# Side-chain swaps in a nanobody against a phage helix-turn-helix protein

The starting design was a nanobody that sat with all three CDR loops against its target, a helix-turn-helix DNA binding domain protein from Caudoviricetes.

Target: MEDQRVFIMPRRAEGPAGLTTALRQAMDDKEVGVWRLKAACGVSHQTLANLAKGVGGVELKKAERIAAALGVPVGSLFVHKDGAELVGS

Starting nanobody: QVQLVESGGGLVQAEGSLRLSCLVSGDIGDYYVMGWYRQAPGKQREFVARIGAFGKLTYADSVRGRFTISKDNSKKTLYLQMGSLQPEDTAVYYCRLLDYGDYWGQGTQVTVSS

Predicted structure:
């Protein structure tokens, strides 16, 4: 537990129009935009927009809240900064 | 406070076209979900088309290929381009903002004559 700000990065995915993020796909599949997701998970709409575009990362607790709000496992949306799979999703 | 104002409805002959507009008042950014719904007399309101926060387009089967939803963020306006209109498309059309709350416009009447 040396890094207390473990950055969890958006999982990349292949979509009909090329590379995207799993978060973006889940948001569009669940018909949820950044404002409803912010209301459900407490993560700012700017952070959510950036994560969906594949920009930046978040703490694991925030990633878990995002995944819970969408009803999916956190590992389906995010990976560790180095690309490793999340444990215990 | 957000308000939605539809325009562009009217009377058109079968096989005609109309473009509906929905002006969004308020500063709600760019990554929200909006759509069009319609309600014919004596029927339940039904889904027509939706545009996702990241541009995914979804259409009801009955309008696929004939209607096109689009959004112009600089004008804060949602559009529905309706082509190949048929009498069964006659309804009050509502624009809906699903993401920032649950807001509906007042509706605009589209009447397609044979």
């Amino acid at each position: 537990m040396e890094d207390q700000r473990v950055f969890i990065m958006p999982r990349r995915a292949e979509g009909p129009a090329g590379l995207t993020t799993a978060l973006r796909q889940a948001m569009d599949d669940k018909e949820v935009g950044v404002w409803r997701l912010k209301a459900a998970c407490g993560v700012s709409h700017q952070t959510l927009a950036n994560l969906a575009k594949g920009v930046g990362g978040v703490e694991l607790k925030k990633a878990e809240r995002i995944a819970a709000a969408l009803g999916v496992p956190v590992g389906s949306l995010f990976v560790h900064k180095d690309g490793a799979e999340l444990v215990g999703s | 406070q957000v308000q939605l104002v539809e325009s562009g409805g009217g009377l058109v002959q079968a096989e005609g076209s109309l473009r509906l507009s929905c002006l969004v008042s308020g500063d709600i950014g760019d990554y929200y979900v909006m759509g069009w719904y319609r309600q014919a007399p004596g029927k339940q309101r039904e889904f027509v088309a939706r545009i996702g926060a990241f541009g995914k387009l979804t259409y009801a089967d009955s309008v696929r290929g004939r209607f096109t939803i689009s959004k112009d963020n600089s004008k804060k306006t949602l559009y529905l381009q309706m082509g190949s209109l048929q009498p069964e498309d006659t309804a009050v059309y509502y624009c809906r903002l699903l993401d920032y709350g649950d807001y509906w416009g007042q509706g605009t009447q589209v009447t397609v004559s044979s």

Residues are numbered sequentially along each chain, without an antibody numbering scheme. Everything said here about binding comes from computed structures, and nothing was measured.

In CDR1, binder I28 and Y31 hydrogen-bonded to target W35 and V34, while binder V33 rested on target V32. In CDR2, binder F54 lay against target R24, M27, D28 and A52, and binder R50 and K56 formed salt bridges with target E31 and D29. In CDR3, binder D99 hydrogen-bonded to the target backbone from G33 to R36, and binder Y100 leaned on target W35.

Each design below made swaps in the template, meaning the best nanobody so far, and was compared with it.

1. With D99F and Y100F in CDR3, predicted affinity decreased. No reliable pose emerged, so the explanation is an inference: phenylalanine cannot replace the hydrogen bonds from binder D99's carboxylate to the target backbone. Removing Y100's hydroxyl near target W35 was chemically milder, but was not tested separately.

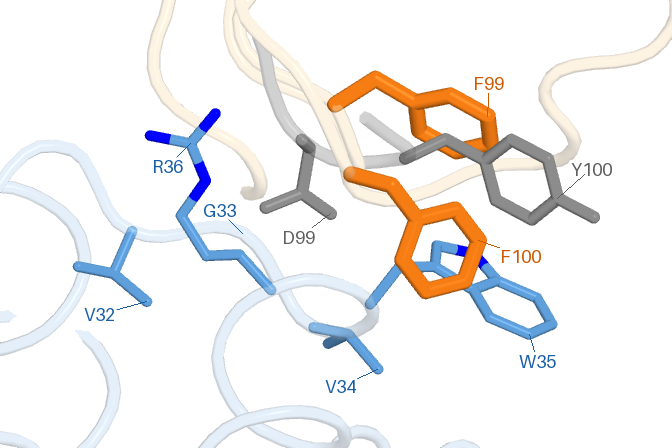
D99F and Y100F by target V32 through R36, with old side chains gray, new ones orange and target residues blue. The close-ups each come from a single predicted structure, whose polar contacts are dashed; the text counts only contacts that most of the models share.

2. G29F in CDR1 and L57T in CDR2 left predicted binding about the same. The glycine had no lasting contact, whereas F29 reached target V34, W35, H45, Q46 and A49 and made a backbone hydrogen bond to W35. Binder I28 lost its own bond to W35, possibly offsetting this. Position 57 stayed clear of the target, and neither swap was kept.

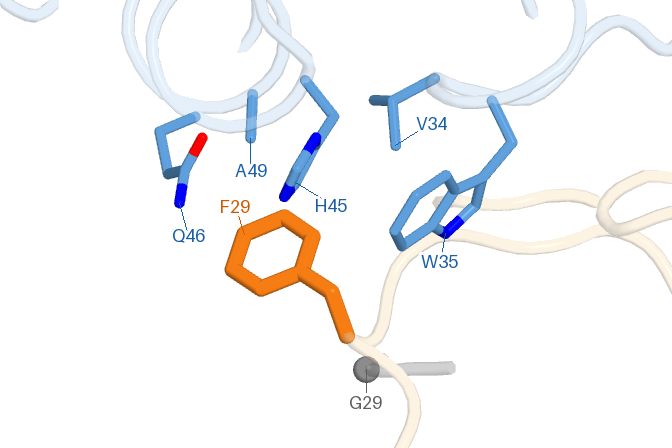
G29F beside target V34, W35, H45, Q46 and A49.

3. The CDR3 pair D99E and Y100T was predicted to bind worse, and its placement was uncertain. Glutamate keeps the charge but adds a carbon, perhaps overshooting the target backbone that D99 had held. Threonine also offers target W35 much less surface than tyrosine did.

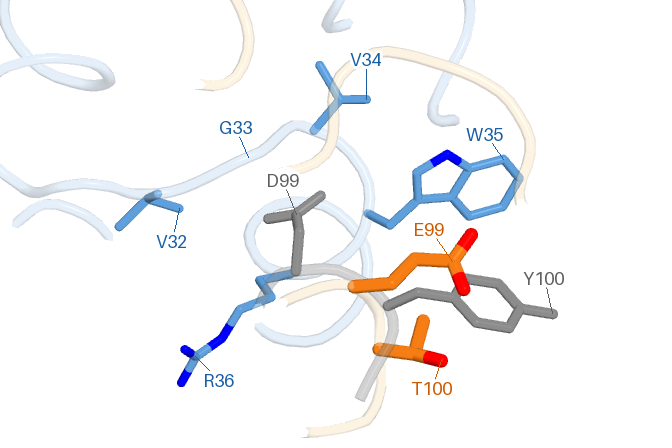
D99E and Y100T near target V32 through R36.

4. K56Y in CDR2 brought a large predicted loss. The lysine had lain along target D28 and paired with target D29. The variant had no dependable pose, but a neutral ring plausibly suits this acidic patch less well than a flexible, positive side chain.

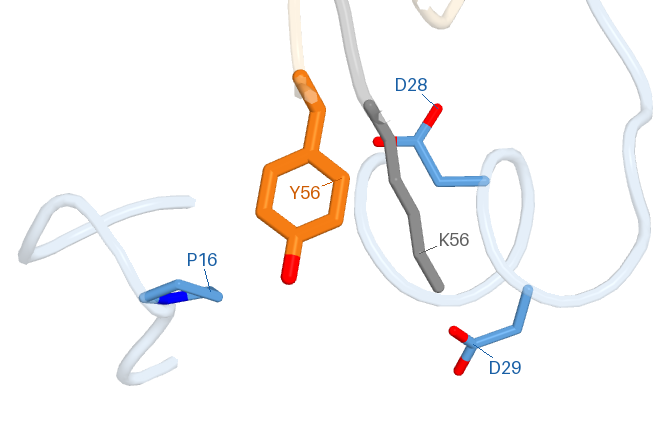
K56Y with target P16, D28 and D29.

5. After D102N in CDR3, predicted binding was essentially unchanged. Neither residue made steady contact with the target, which probably explains why removing the charge mattered little. The template kept its aspartate.

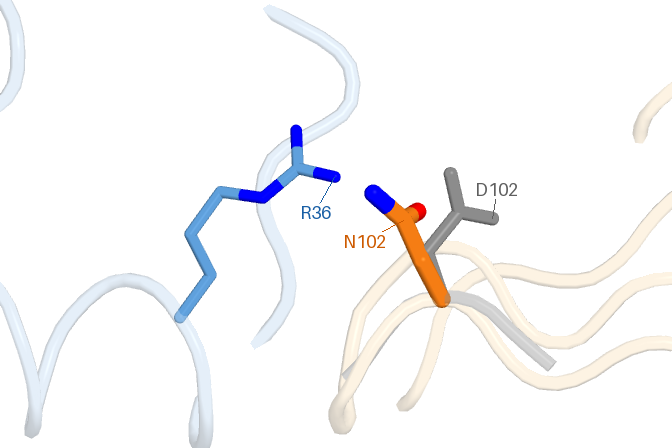
D102N and target R36.

6. Combining Y31M in CDR1 with F54I in CDR2 was computed to be highly unfavorable. Two aromatic rings went at once, one from target V34 and A49, the other from target R24, M27, D28 and A52. With no trustworthy pose, neither swap could be singled out.

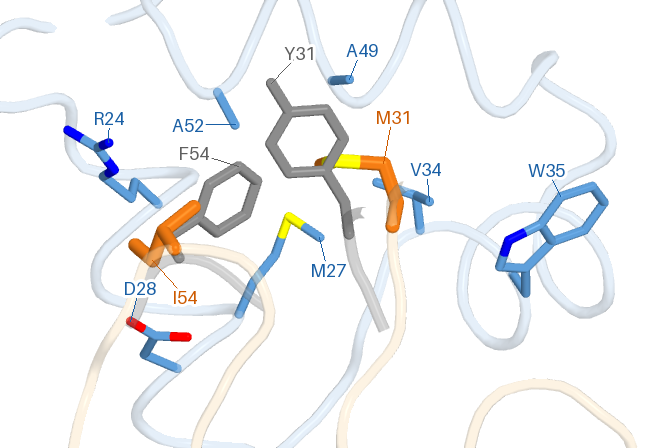
F54I and Y31M laid onto the earlier pose, with target R24, M27, D28, V34, W35, A49 and A52.

7. F54D produced no clear change in predicted affinity, although the nanobody shifted. The aspartate touched target T20 and sat near the like charge of target D28. Binder Y31 left target V34 for R24, and binder Y37 gained a hydrogen bond to target E31. The new arrangement may have compensated for the missing ring, but it was not adopted.

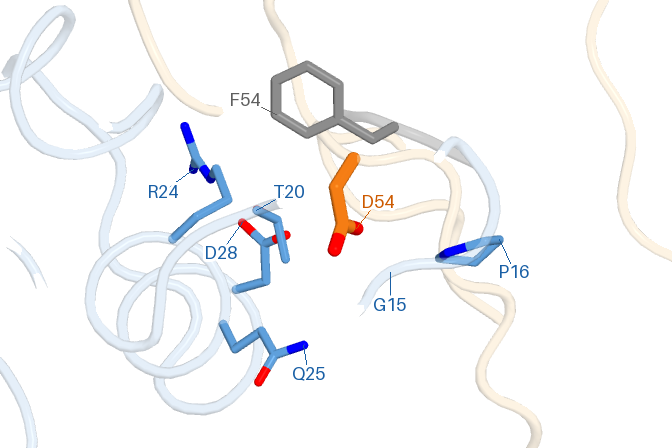
F54D with the old binder laid onto the new pose, near target T20, R24, Q25 and D28.

8. With Y31S in CDR1, predicted binding held level. Serine gave up target A49 but retained both the contact and the backbone-to-backbone hydrogen bond with target V34. This suggested that the main chain mattered more here than the ring. The template stayed as it was.

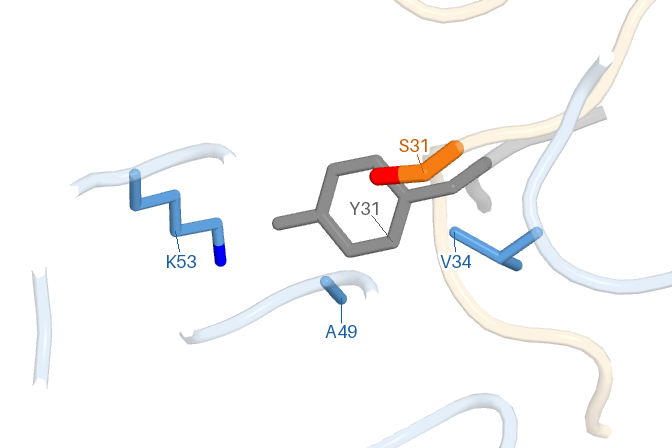
Y31S next to target V34, A49 and K53.

9. For F54W, predicted affinity increased. Tryptophan kept phenylalanine's partners, extended to target A49 and K53, and added a backbone hydrogen bond to target D28. Its larger ring appeared to cover more of the surface between these helices. This design became the template.

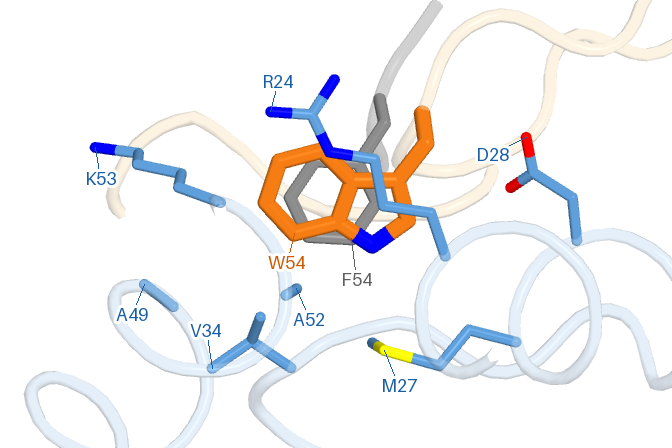
F54W among target R24, M27, D28, V34, A49, A52 and K53.

10. Y31Q together with D99E sharply reduced predicted binding and left the pose unresolved. In this template, binder Y31 also hydrogen-bonded to target K53, while D99 held the backbone of target W35 and R36. Serine's earlier tolerance at 31 pointed toward the longer acid at 99, though neither swap was isolated.

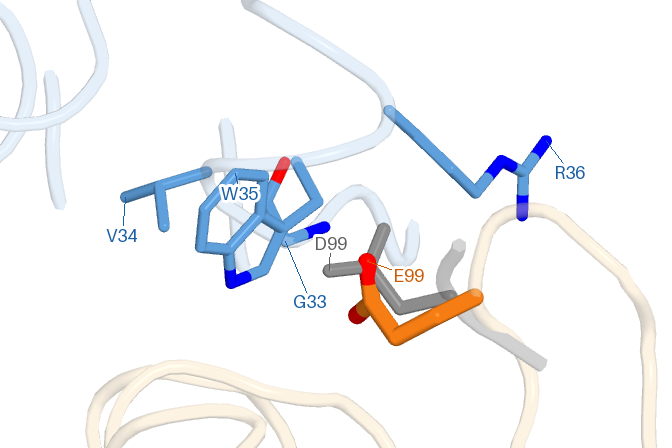
D99E against target G33, V34, W35 and R36.

11. The CDR2 swaps G55A and K56N were predicted to bind far worse, with no convincing pose. Both original residues had made backbone hydrogen bonds to target D28. Alanine may have strained a turn suited to glycine, and asparagine could not form the salt bridge to target D29.

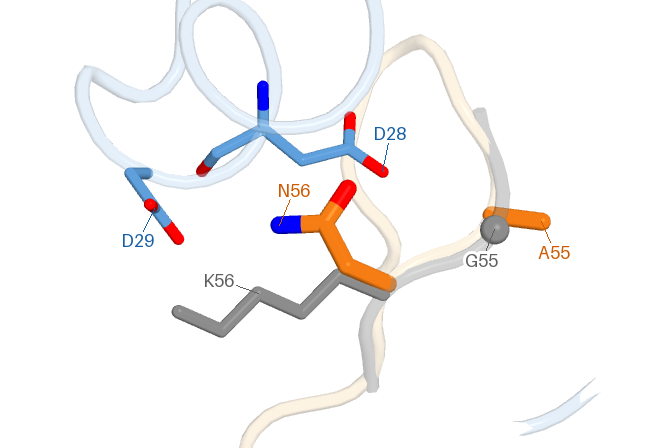
K56N and G55A laid onto the earlier pose, beside target D28 and D29.

12. G29F in CDR1 plus R50L in CDR2 gave a predicted gain. F29 settled against target V34, W35, H45 and A49, again at the cost of binder I28's hydrogen bond. L50 still touched target E31, without the salt bridge. Burying the new ring may have helped, but G29F had been part of a neutral pair earlier, so the credit remained shared. Both swaps entered the template.

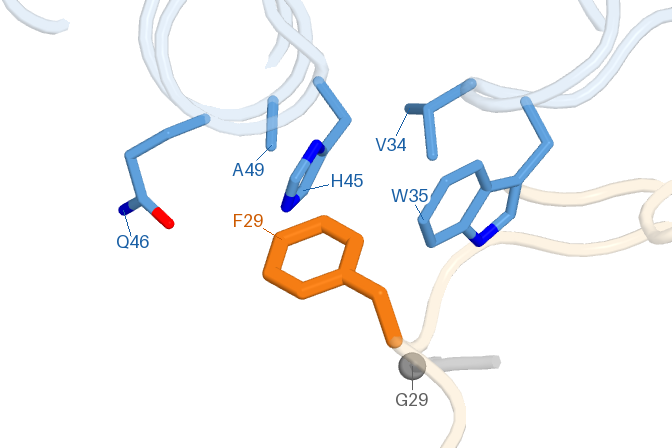
G29F against target V34, W35, H45, Q46 and A49.

13. Predicted affinity fell steeply with V33E in CDR1. The binder's valine had made a nonpolar contact with target V32. No pose could be trusted, but glutamate would likely put a charge against that spot, close to the target's own acidic E31.

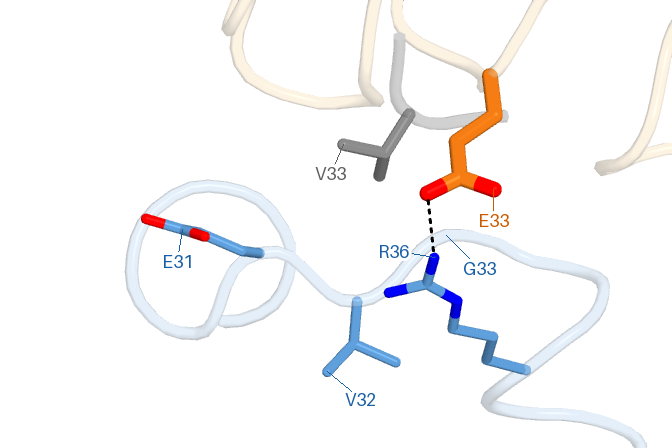
V33E near target E31, V32, G33 and R36.

14. Pairing V33Y with Y100E led to a large predicted loss and no settled pose. Tyrosine may have been too bulky beside target V32, while glutamate replaced the ring that had rested on target W35. Either could have been responsible.

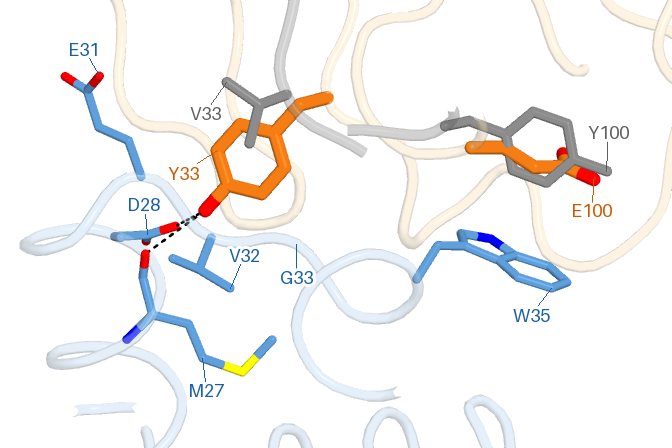
V33Y and Y100E with target M27, D28, E31, V32, G33 and W35.

15. W54F, restoring the original residue, was computed to be strongly unfavorable. The smaller ring no longer reached target K53, and its backbone hydrogen bond moved from target D28 to R24. Binder A53 also lost its bond to D28, and binder F29 let go of target V34 and A49, suggesting a loosening across two loops.

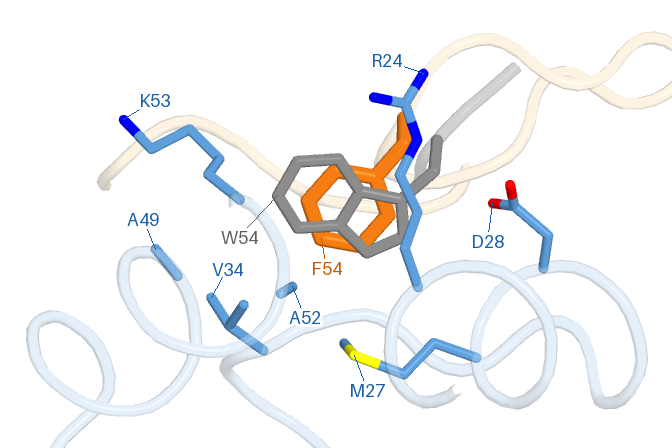
W54F among target R24, M27, D28, V34, A49, A52 and K53.

16. With V33P and W54F together, predicted binding improved. Proline touched target V32 as valine had, F54 retained the backbone bond to target D28, and binder I28 gained contact with target W35, although binder Y31 lost its bond to target K53. Only the proline separated this design from the previous one, so it made the difference, perhaps by stiffening CDR1 in a suitable shape. Both swaps were carried forward.

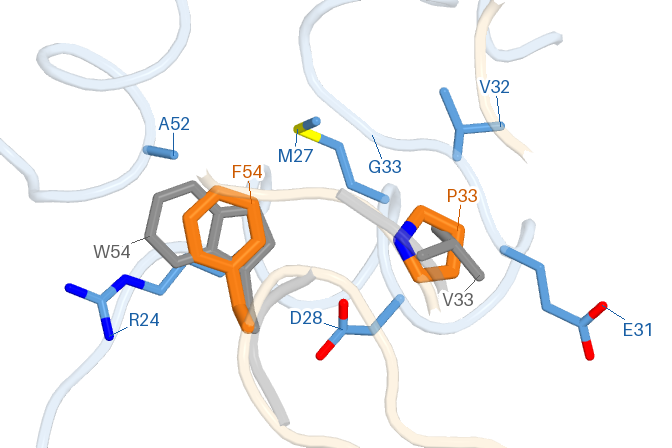
W54F and V33P with target R24, M27, D28, E31, V32, G33 and A52.

17. D30I in CDR1 and Y100V in CDR3 greatly reduced predicted binding. Binder D30 had only grazed target V34, and isoleucine found no lasting partner. Y100 had covered target W35 and A39, whereas valine merely brushed target R36, making the missing ring the likelier cause.

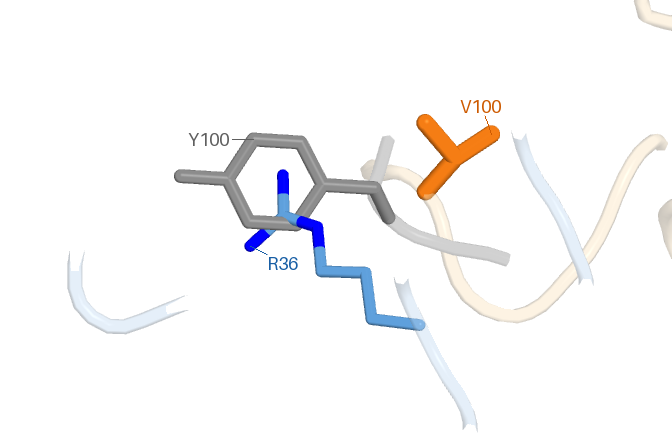
Y100V with the old binder laid onto the new pose, near target R36.

18. F54P was predicted to bind much worse and yielded no credible pose. Proline lacks both the aromatic surface that had covered target R24, M27, D28 and A52 and a backbone NH to offer D28. It may also have bent CDR2.

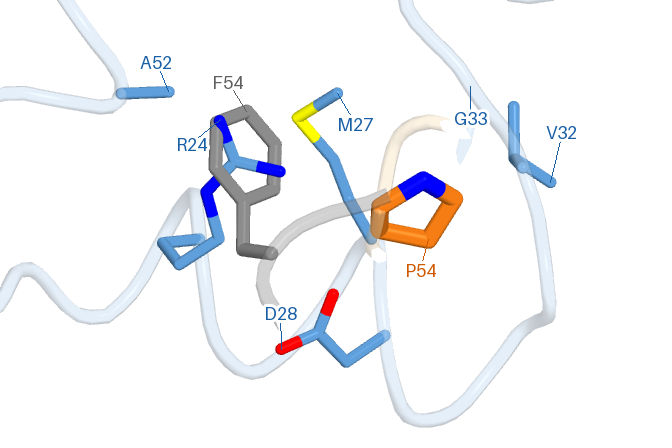
F54P with target R24, M27, D28, V32, G33 and A52.

The best design overall was number 16, which differed from the start by G29F, V33P and R50L. It had a confidently modelled interface and was predicted to bind far better than the starting nanobody.

Final nanobody: QVQLVESGGGLVQAEGSLRLSCLVSGDIFDYYPMGWYRQAPGKQREFVALIGAFGKLTYADSVRGRFTISKDNSKKTLYLQMGSLQPEDTAVYYCRLLDYGDYWGQGTQVTVSS

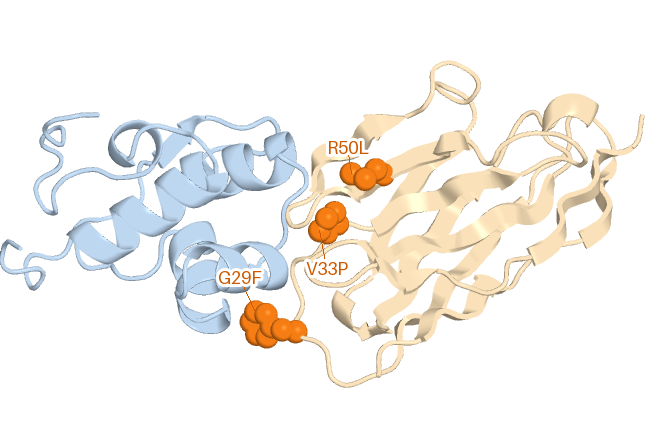
The final complex, with the target pale blue, the binder pale orange and side chains that differ from the start as orange spheres.

For this target, the predictions favored aromatic rings at three binder positions: 29 against target V34, W35 and H45, 54 against target R24, M27 and A52, and 100 against target W35 and A39. The preferred ring at 54 depended on context, with tryptophan ahead of phenylalanine when 33 was valine, and phenylalanine serving well alongside proline. Binder 33 suited a compact, nonpolar residue against target V32, and leucine could stand in for the salt bridge at binder 50.

The favored polar contacts were a short aspartate at binder 99 facing the target backbone, lysine at binder 56 facing target D29, and backbone hydrogen bonds from binder 31 to target V34 and from binder 53 through 56 to target D28. The predictions argued against glutamate at 33, proline at 54 and losing the charge at 56. With less certainty, because those swaps came in pairs, they also discouraged bulk at 33 and replacing G55, D99 or Y100.